# Designing a minibinder against a ferric uptake regulator

The target is a bacterial ferric uptake regulator of the Fur family, a group of metal-sensing transcription regulators. The site combines a helical surface with neighboring loops, including a stretch near the target's N-terminus.

Target sequence: MRTQIVPRRSDNSIVTVSAVDWERLVLAACRAEHIRLTKPRRAIIAWIAGQQTLFSTEALATAVAALPEHVGRATAYRMVEQLRETGWLSPIRTERGSYAYARTLPGHHHHAICLRCGATLIIEGCAALETLYALLETHGFAVQSHFLELTGRCRRCRVADEGRASGA

Starting binder, 73 residues: GPRVEFDEERGVARFRLPESAMAALRQAFPDLAAFLERQVRRTGSREGVEIPLEILAAYTSGDFERLRRVLRQ

Predicted structure:
């Protein structure tokens, strides 16, 4: 489901970003930063855009190595790091301790990520944290930064799991 | 002070980024500030720094009113 190509600010909005919108935005951002869009880099971006679930850098590296462009492992790793650093990928530590990545938008966002299917909800703004910050201020604690990412199960996966619990 | 101008026909926003504006942006929109700093470093100019509006909206979560307030437009 797509709400808009360019998200609008809302104190408590949830946003999803389609694969097509994400790819277009990433390519536009690269052009705006004058980053050369070589064939290997385009192939990496296209592969990531096609992922409907979390992905690992190893899965990316394996998949793009099989393409006619023969994208090198180091190139795939560098591109993931660049996309992470510029706000287009969010790292998620899996239960097994490795990292997987979700597509995201730059900016001050938080994420709720379904560990089963990779569905990612972008939580705009920090309104939910304001009560906690106000409480901390009454105790003389001035918050300077925060880190908040949420993992769990989306509605669809929860319903699917309940429907199949007895082998249905 | 610093300001931002929106050009909807060209689909860009144009910034003037003296250090006071950049400091305010780092506090309110750190990812946008990082993007704009990279542009300043590339071109050597703190004036006429452009960003496509759709990219600006991603970096600001579409909150152009807060952006104007931070830059005192």
């Amino acid at each position: 489901m797509r709400t808009q190509i360019v998200p609008r600010r809302s104190d408590n909005s949830i946003v999803t970003v389609s694969a097509v919108d994400w790819e277009r935005l990433v390519l536009a951002a690269c052009r705006a930063e004058h980053i050369r869009l070589t064939k290997p880099r385009r192939a990496i971006i296209a592969w990531i855009a096609g992922q409907q679930t979390l992905f690992s850098t190893e899965a990316l590296a394996t998949a793009v190595a099989a393409l006619p462009e023969h994208v090198g492992r180091a190139t795939a790793y560098r591109m993931v790091e660049q996309l992470r650093e510029t706000g287009w990928l969010s790292p998620i530590r899996t239960e097994r301790g490795s990292y997987a990545y979700a597509r995201t938008l730059p900016g001050h966002h938080h994420h709720a990520i379904c560990l089963r299917c990779g569905a990612t909800l972008i939580i705009e703004g920090c309104a939910a944290l304001e009560t906690l910050y106000a409480l901390l201020e009454t105790h003389g604690f001035a918050v300077q930064s925060h880190f908040l990412e949420l993992t769990g199960r989306c509605r669809r996966c929860r319903v699917a799991d309940e429907g199949r619990a007895s082998g249905a | 002070g610093p300001r931002v101008e929106f050009d909807e026909e060209r689909g860009v926003a144009r910034f003037r980024l003296p250090e006071s504006a950049m400091a305010a942006l780092r506090q309110a929109f750190p990812d946008l500030a990082a993007f704009l700093e990279r542009q300043v470093r590339r071109t050597g100019s703190r004036e006429g720094v452009e960003i496509p509006l759709e990219i600006l909206a991603a970096y600001t979560s579409g909150d152009f009113e807060r952006l104007r307030r931070v830059l005192r437009q």

All structures here are computed, and every binding verdict is a prediction drawn from a modeled interface, not a measurement. Each mutant carries an edit to the binder and is compared with the reference, the best design so far, which is initially the starting binder.

## The loop after binder helix 3, and helix 2

Problem: Does G62Q, in the loop after helix 3, weaken binding?

Solution: No, it is predicted to strengthen binding, and this mutant becomes the reference. G62 only grazes target P7 and R9, whereas Q62 rests against target V6, P7 and R8 and hydrogen-bonds to the R8 backbone. Glutamine probably helps by supplying reach and an amide where glycine has no side chain. Elsewhere, binder Q39 gains a hydrogen bond to target E33.

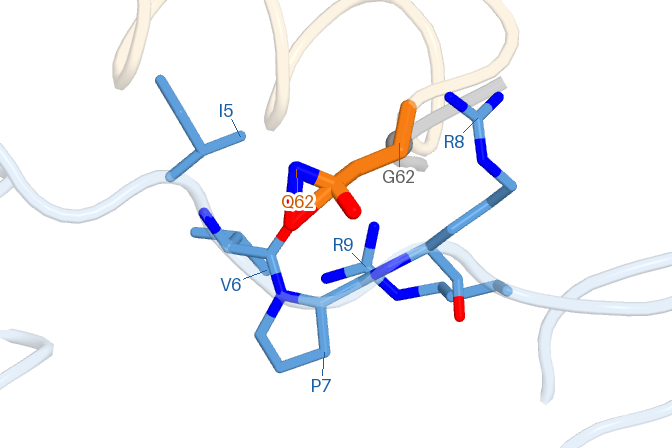
G62Q beside target I5 through R9, with the old side chain in gray, the new one in orange and target residues in blue. These views use one predicted model apiece and draw its polar contacts as dashes; the text goes by what most predictions agree on, which may be fewer bonds.

Problem: If R42H were made in helix 2, would binding to the target suffer?

Solution: Yes, predicted binding suffers, so R42 stays. Arginine both lies against target H34 and hydrogen-bonds to it. Histidine keeps the contact but loses the bond, perhaps because it is too short. The binder shifts, and a new hydrogen bond from its Q39 to the backbone of target A32 apparently does not compensate.

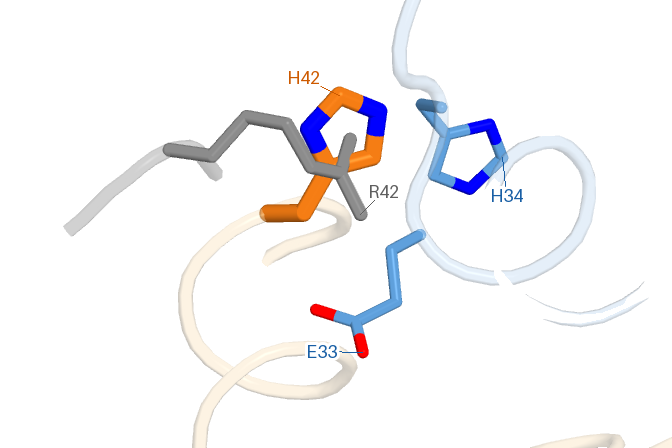
R42H beside target E33 and H34.

## Binder strand 3 and helices 2 and 3

Problem: What's the binding verdict on P52G, in strand 3?

Solution: Unfavorable: predicted binding is far weaker, and the edit is dropped. P52 sits against target A32, while the glycine mutant cannot be placed reliably on the target. Replacing a rigid ring with the most flexible residue may both remove a nonpolar contact and loosen the entry into helix 3.

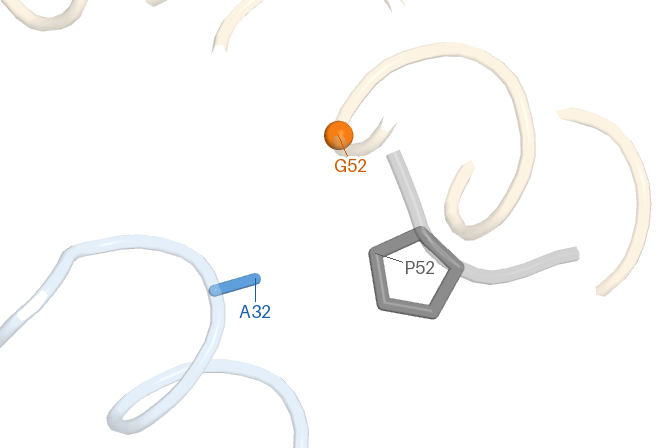
P52G overlaid on the reference pose, near target A32.

Problem: Does E54G, in helix 3, weaken binding?

Solution: Yes, the prediction is far worse, and E54 stays. In the reference, this glutamate forms a salt bridge with target R24 and touches target L25. The mutant has no dependable bound arrangement. Glycine can supply neither interaction and tends to destabilize helices, and either effect could explain the loss.

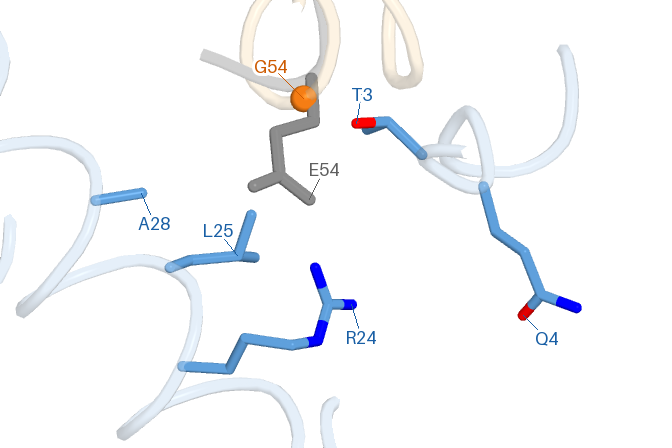
E54G overlaid on the reference pose, near target R24, L25 and A28.

Problem: If F35R were made in helix 2, would binding suffer?

Solution: Yes, modeled binding suffers greatly, so the reference is unchanged. F35 lies across target A32 and E33, and with arginine there the binder's position becomes uncertain. Although a positive charge might seem to suit E33, binder R38 already pairs with it, and this spot probably needs a broad, uncharged ring.

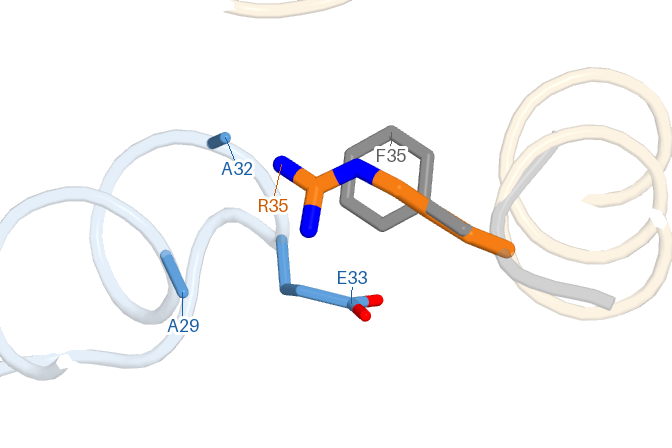
F35R overlaid on the reference pose, near target A29, A32 and E33.

Problem: What's the binding verdict on A57Q, in helix 3?

Solution: Unfavorable: far weaker binding is predicted, and alanine is kept. A57 touches target V6 in the starting design but has no consistent target contact in the reference, so lost contacts do not explain why the mutant lacks a reliable placement. One possibility is that glutamine crowds the target's N-terminal segment.

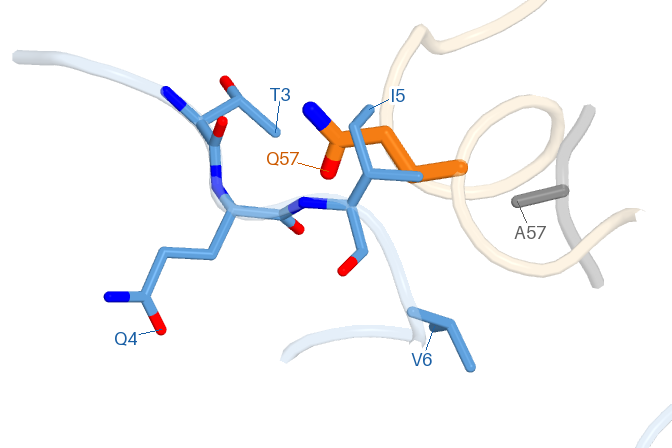
A57Q overlaid on the reference pose, near target T3 through V6.

Problem: Does R38K, in helix 2, weaken binding?

Solution: Yes, by a large predicted margin, so R38 remains. Arginine forms a salt bridge with target E33, and the lysine mutant yields no trustworthy complex despite keeping the charge. Arginine's longer reach and flat, hydrogen-bonding guanidinium group may fit this carboxylate better.

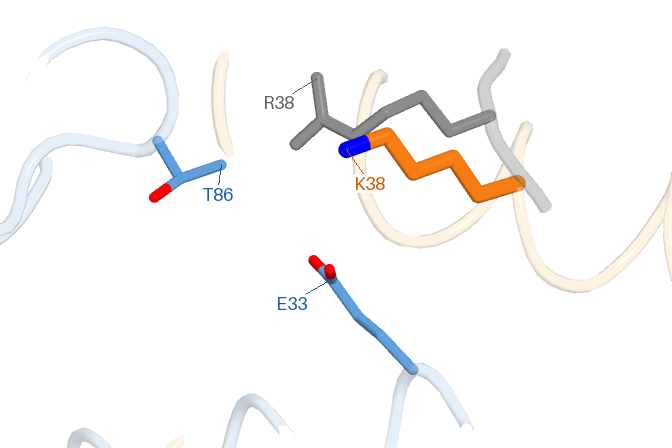
R38K beside target E33 and T86.

Problem: If L53M were made in helix 3, would binding suffer?

Solution: No, it is expected to hold steady, and the reference keeps L53. Neither leucine nor methionine makes lasting contact with the target, so exchanging these similarly sized nonpolar residues probably leaves the interface much as it is.

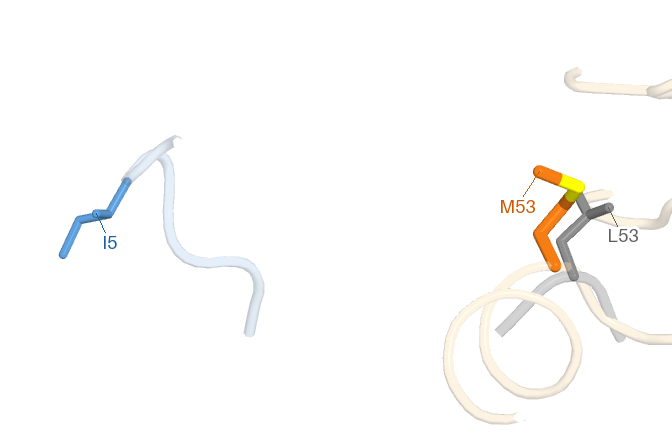
L53M near target I5.

## The binder loop and the helical face

Problem: What's the binding verdict on S61R, in the loop after helix 3?

Solution: Unfavorable: computed binding is far weaker, and serine stays. S61 hydrogen-bonds to target E124. Arginine could in principle pair with that glutamate, yet the mutant finds no convincing position. It may be too bulky here, or be repelled by nearby target R8 and R9.

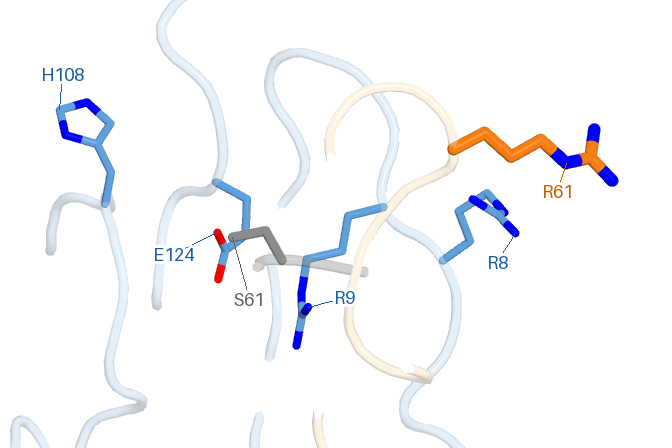
S61R overlaid on the reference pose, near target R8, R9, H108 and E124.

Problem: Does R42Y, in helix 2, weaken binding?

Solution: Yes, severely in the prediction, and the edit is discarded. R42 touches and hydrogen-bonds to target H34, whereas the tyrosine mutant cannot be positioned with confidence. Since histidine also falls short, a long, flexible hydrogen-bond donor seems to suit this position better than a ring.

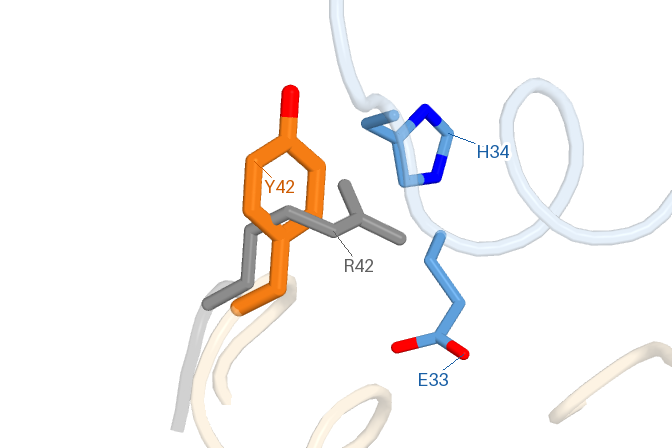
R42Y beside target E33 and H34.

Problem: If I55L were made in helix 3, would binding suffer?

Solution: No, predicted binding actually improves, and the reference becomes G62Q+I55L. Both isomers nestle into the hydrophobic patch of target L25, A28, A29 and W88, so the contacts alone do not explain the gain. Leucine branches farther from the backbone and generally favors helices more, which may help in this background.

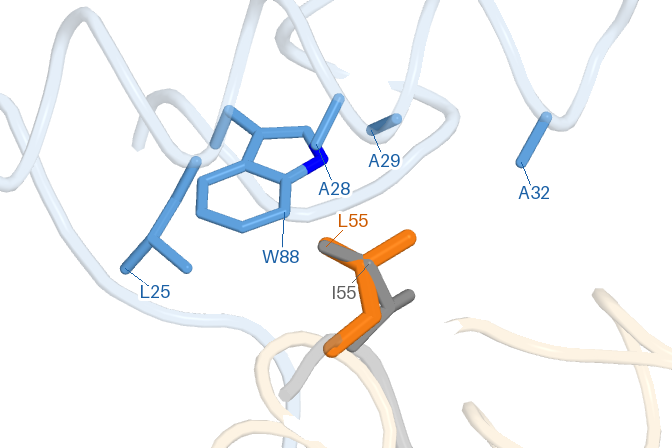
I55L beside target L25, A28, A29, A32 and W88.

Problem: What's the binding verdict on R38K with L55 in place?

Solution: Unfavorable: predicted binding is weaker, though less drastically than before, and R38 again stays. This time K38 preserves the salt bridge with target E33, while binder D31 trades its packing against target G107 for P106. Both lysine mutants suggest that the shape of the charged group matters as well as its sign.

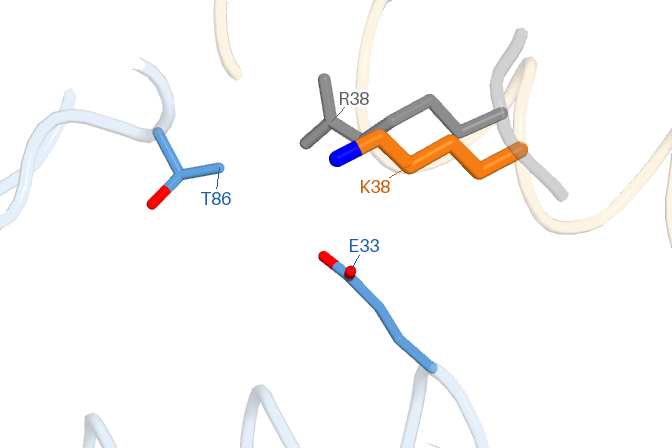
R38K with target E33 and T86.

## Binder helices 2, 3 and 4

Problem: Does R66E, in helix 4, weaken binding?

Solution: No, modeled binding looks unaffected, and the edit is not carried forward. Neither R66 nor E66 engages the target consistently in this comparison, which probably explains why even a charge reversal is tolerated.

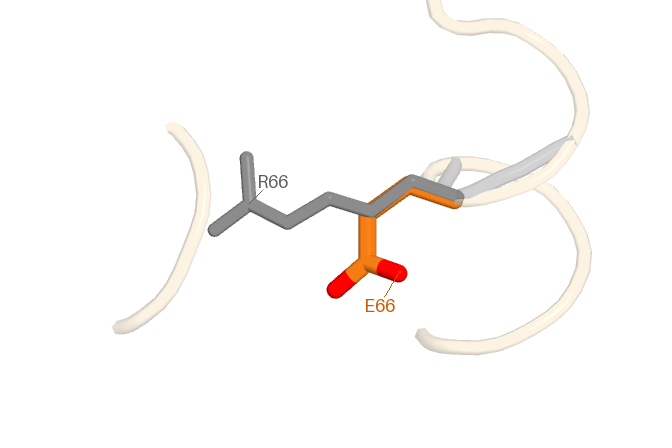
R66E with the old binder overlaid on the new pose and no target residue close enough to draw.

Problem: If D31N were made in helix 2, would binding suffer?

Solution: No, binding is predicted to improve, making G62Q+I55L+D31N the reference. D31 forms a salt bridge with target R2, touches target G107 and hydrogen-bonds to the G107 backbone. N31 gives these up to lie against target P106 and bond to its backbone. Binder A58 also gains contact with P106 and a backbone-to-backbone hydrogen bond with G107.

Unlike charged aspartate, asparagine can donate a side-chain hydrogen bond. That may let this target loop settle against both binder helices, outweighing the lost salt bridge.

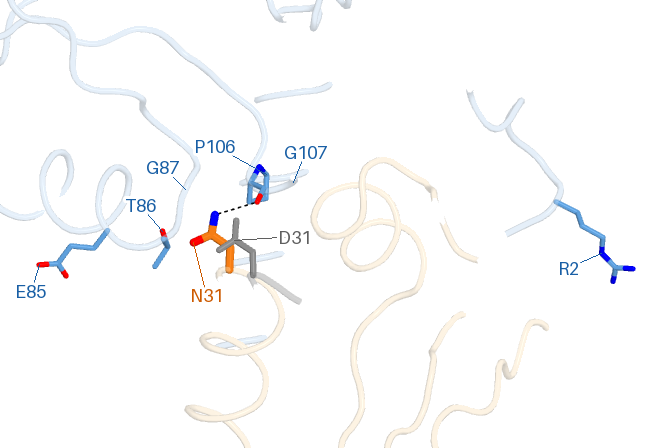
D31N near target R2, E85, T86, G87, P106 and G107.

Problem: What's the binding verdict on L55I, which restores isoleucine in helix 3?

Solution: Indifferent: no real change is predicted, and L55 stays. I55 still meets target L25, A28 and A29 but loses leucine's contact with target W88. Leucine's earlier advantage does not reappear with N31 present, so it may depend on the rest of the interface.

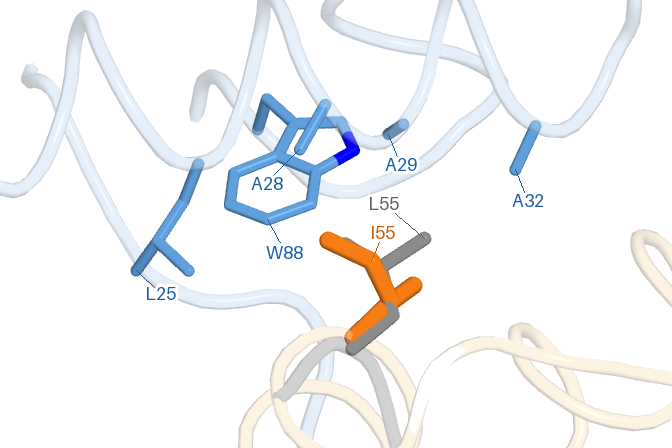
L55I beside target L25, A28, A29, A32 and W88.

Problem: Does F35Y, in helix 2, weaken binding?

Solution: No, computed binding is about the same, and the reference keeps F35. Tyrosine retains the contact with target E33, though not the one with target A32. Set beside F35R, this suggests that an aromatic ring is what counts and that an added hydroxyl is tolerated.

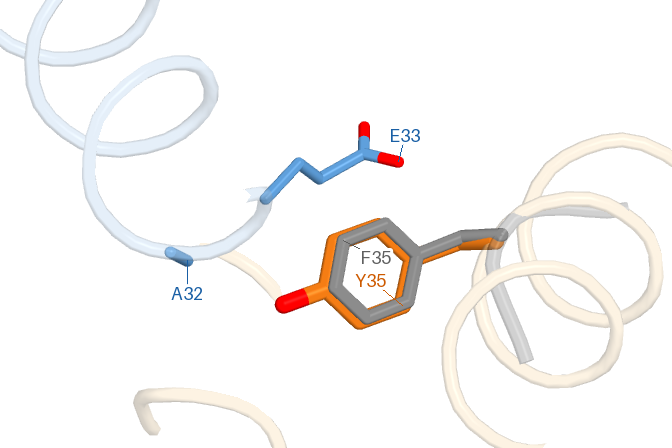
F35Y beside target A32 and E33.

Problem: If Y59I were made in helix 3, would binding suffer?

Solution: Yes, predicted binding falls sharply, so Y59 stays. Both residues touch target P106, but with isoleucine the binder shifts. Binder N31 loses its hydrogen bond to the P106 backbone, binder Q39 loses its bond to target E33, and binder L55 leaves target L25. The large tyrosine ring may therefore set the orientation on which these other contacts depend.

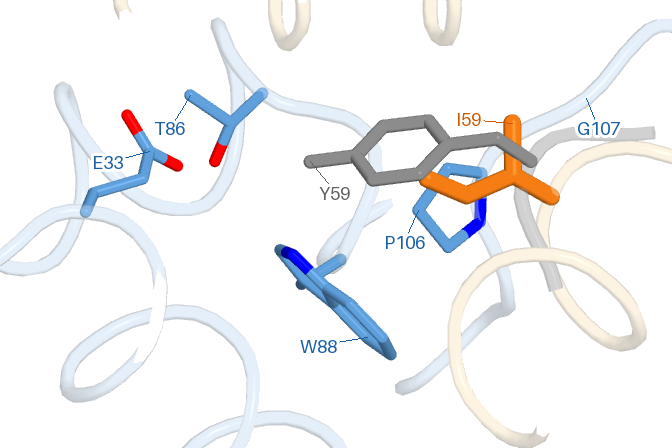
Y59I near target E33, T86, W88, P106 and G107.

Problem: What's the binding verdict on F64V, in helix 4?

Solution: Indifferent: predicted binding shows no real change, and F64 is retained. Neither side chain has a persistent partner on the target, so the interface appears not to rely on this ring.

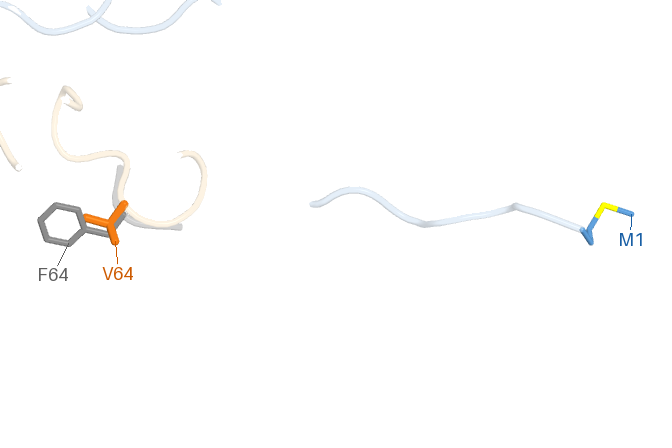
F64V near target M1.

## The whole interface

The best design overall is G62Q+I55L+D31N. It is predicted to bind far better than the starting binder, and its interface is modeled with confidence.

Final binder sequence: GPRVEFDEERGVARFRLPESAMAALRQAFPNLAAFLERQVRRTGSREGVEIPLELLAAYTSQDFERLRRVLRQ

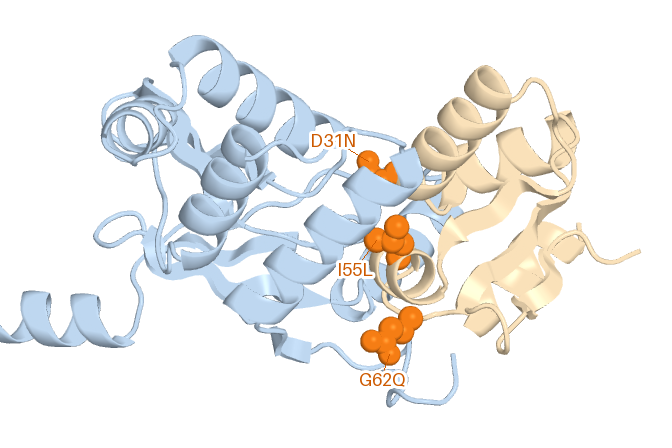
The final complex, with the target in pale blue, the binder in pale orange and the side chains changed by G62Q+I55L+D31N as orange spheres.

Against the target's helices, the predictions favor a nonpolar center. Leucine or isoleucine at binder position 55 covers target L25, A28 and A29, with leucine also reaching W88 in the final design. Proline at binder position 52 meets target A32, and phenylalanine or tyrosine at binder position 35 lies against target E33.

Around that center, they favor long polar side chains: binder E54 pairs with target R24, binder R38 and Q39 with target E33, and binder R42 with target H34. At the target's P106 and G107 loop, they favor a neutral amide at binder position 31 and tyrosine at 59, with the backbone of binder A58 close enough to hydrogen-bond.

In the binder's loop, glutamine is preferred to glycine at 62 and serine to arginine at 61, although neither keeps a steady target contact in the final model. There, binder D63 forms a salt bridge with target R9, which also lies near the like charge of binder R66.

The predictions argue against glycine at binder positions 52 and 54, arginine at 35 and 61, lysine at 38, histidine or tyrosine at 42, glutamine at 57 and isoleucine at 59. Binder positions 53, 64 and 66 tolerate the edits tried. At the interface itself, keeping a charge or a contact is often not enough, and the predictions favor side chains whose length and shape also suit the target.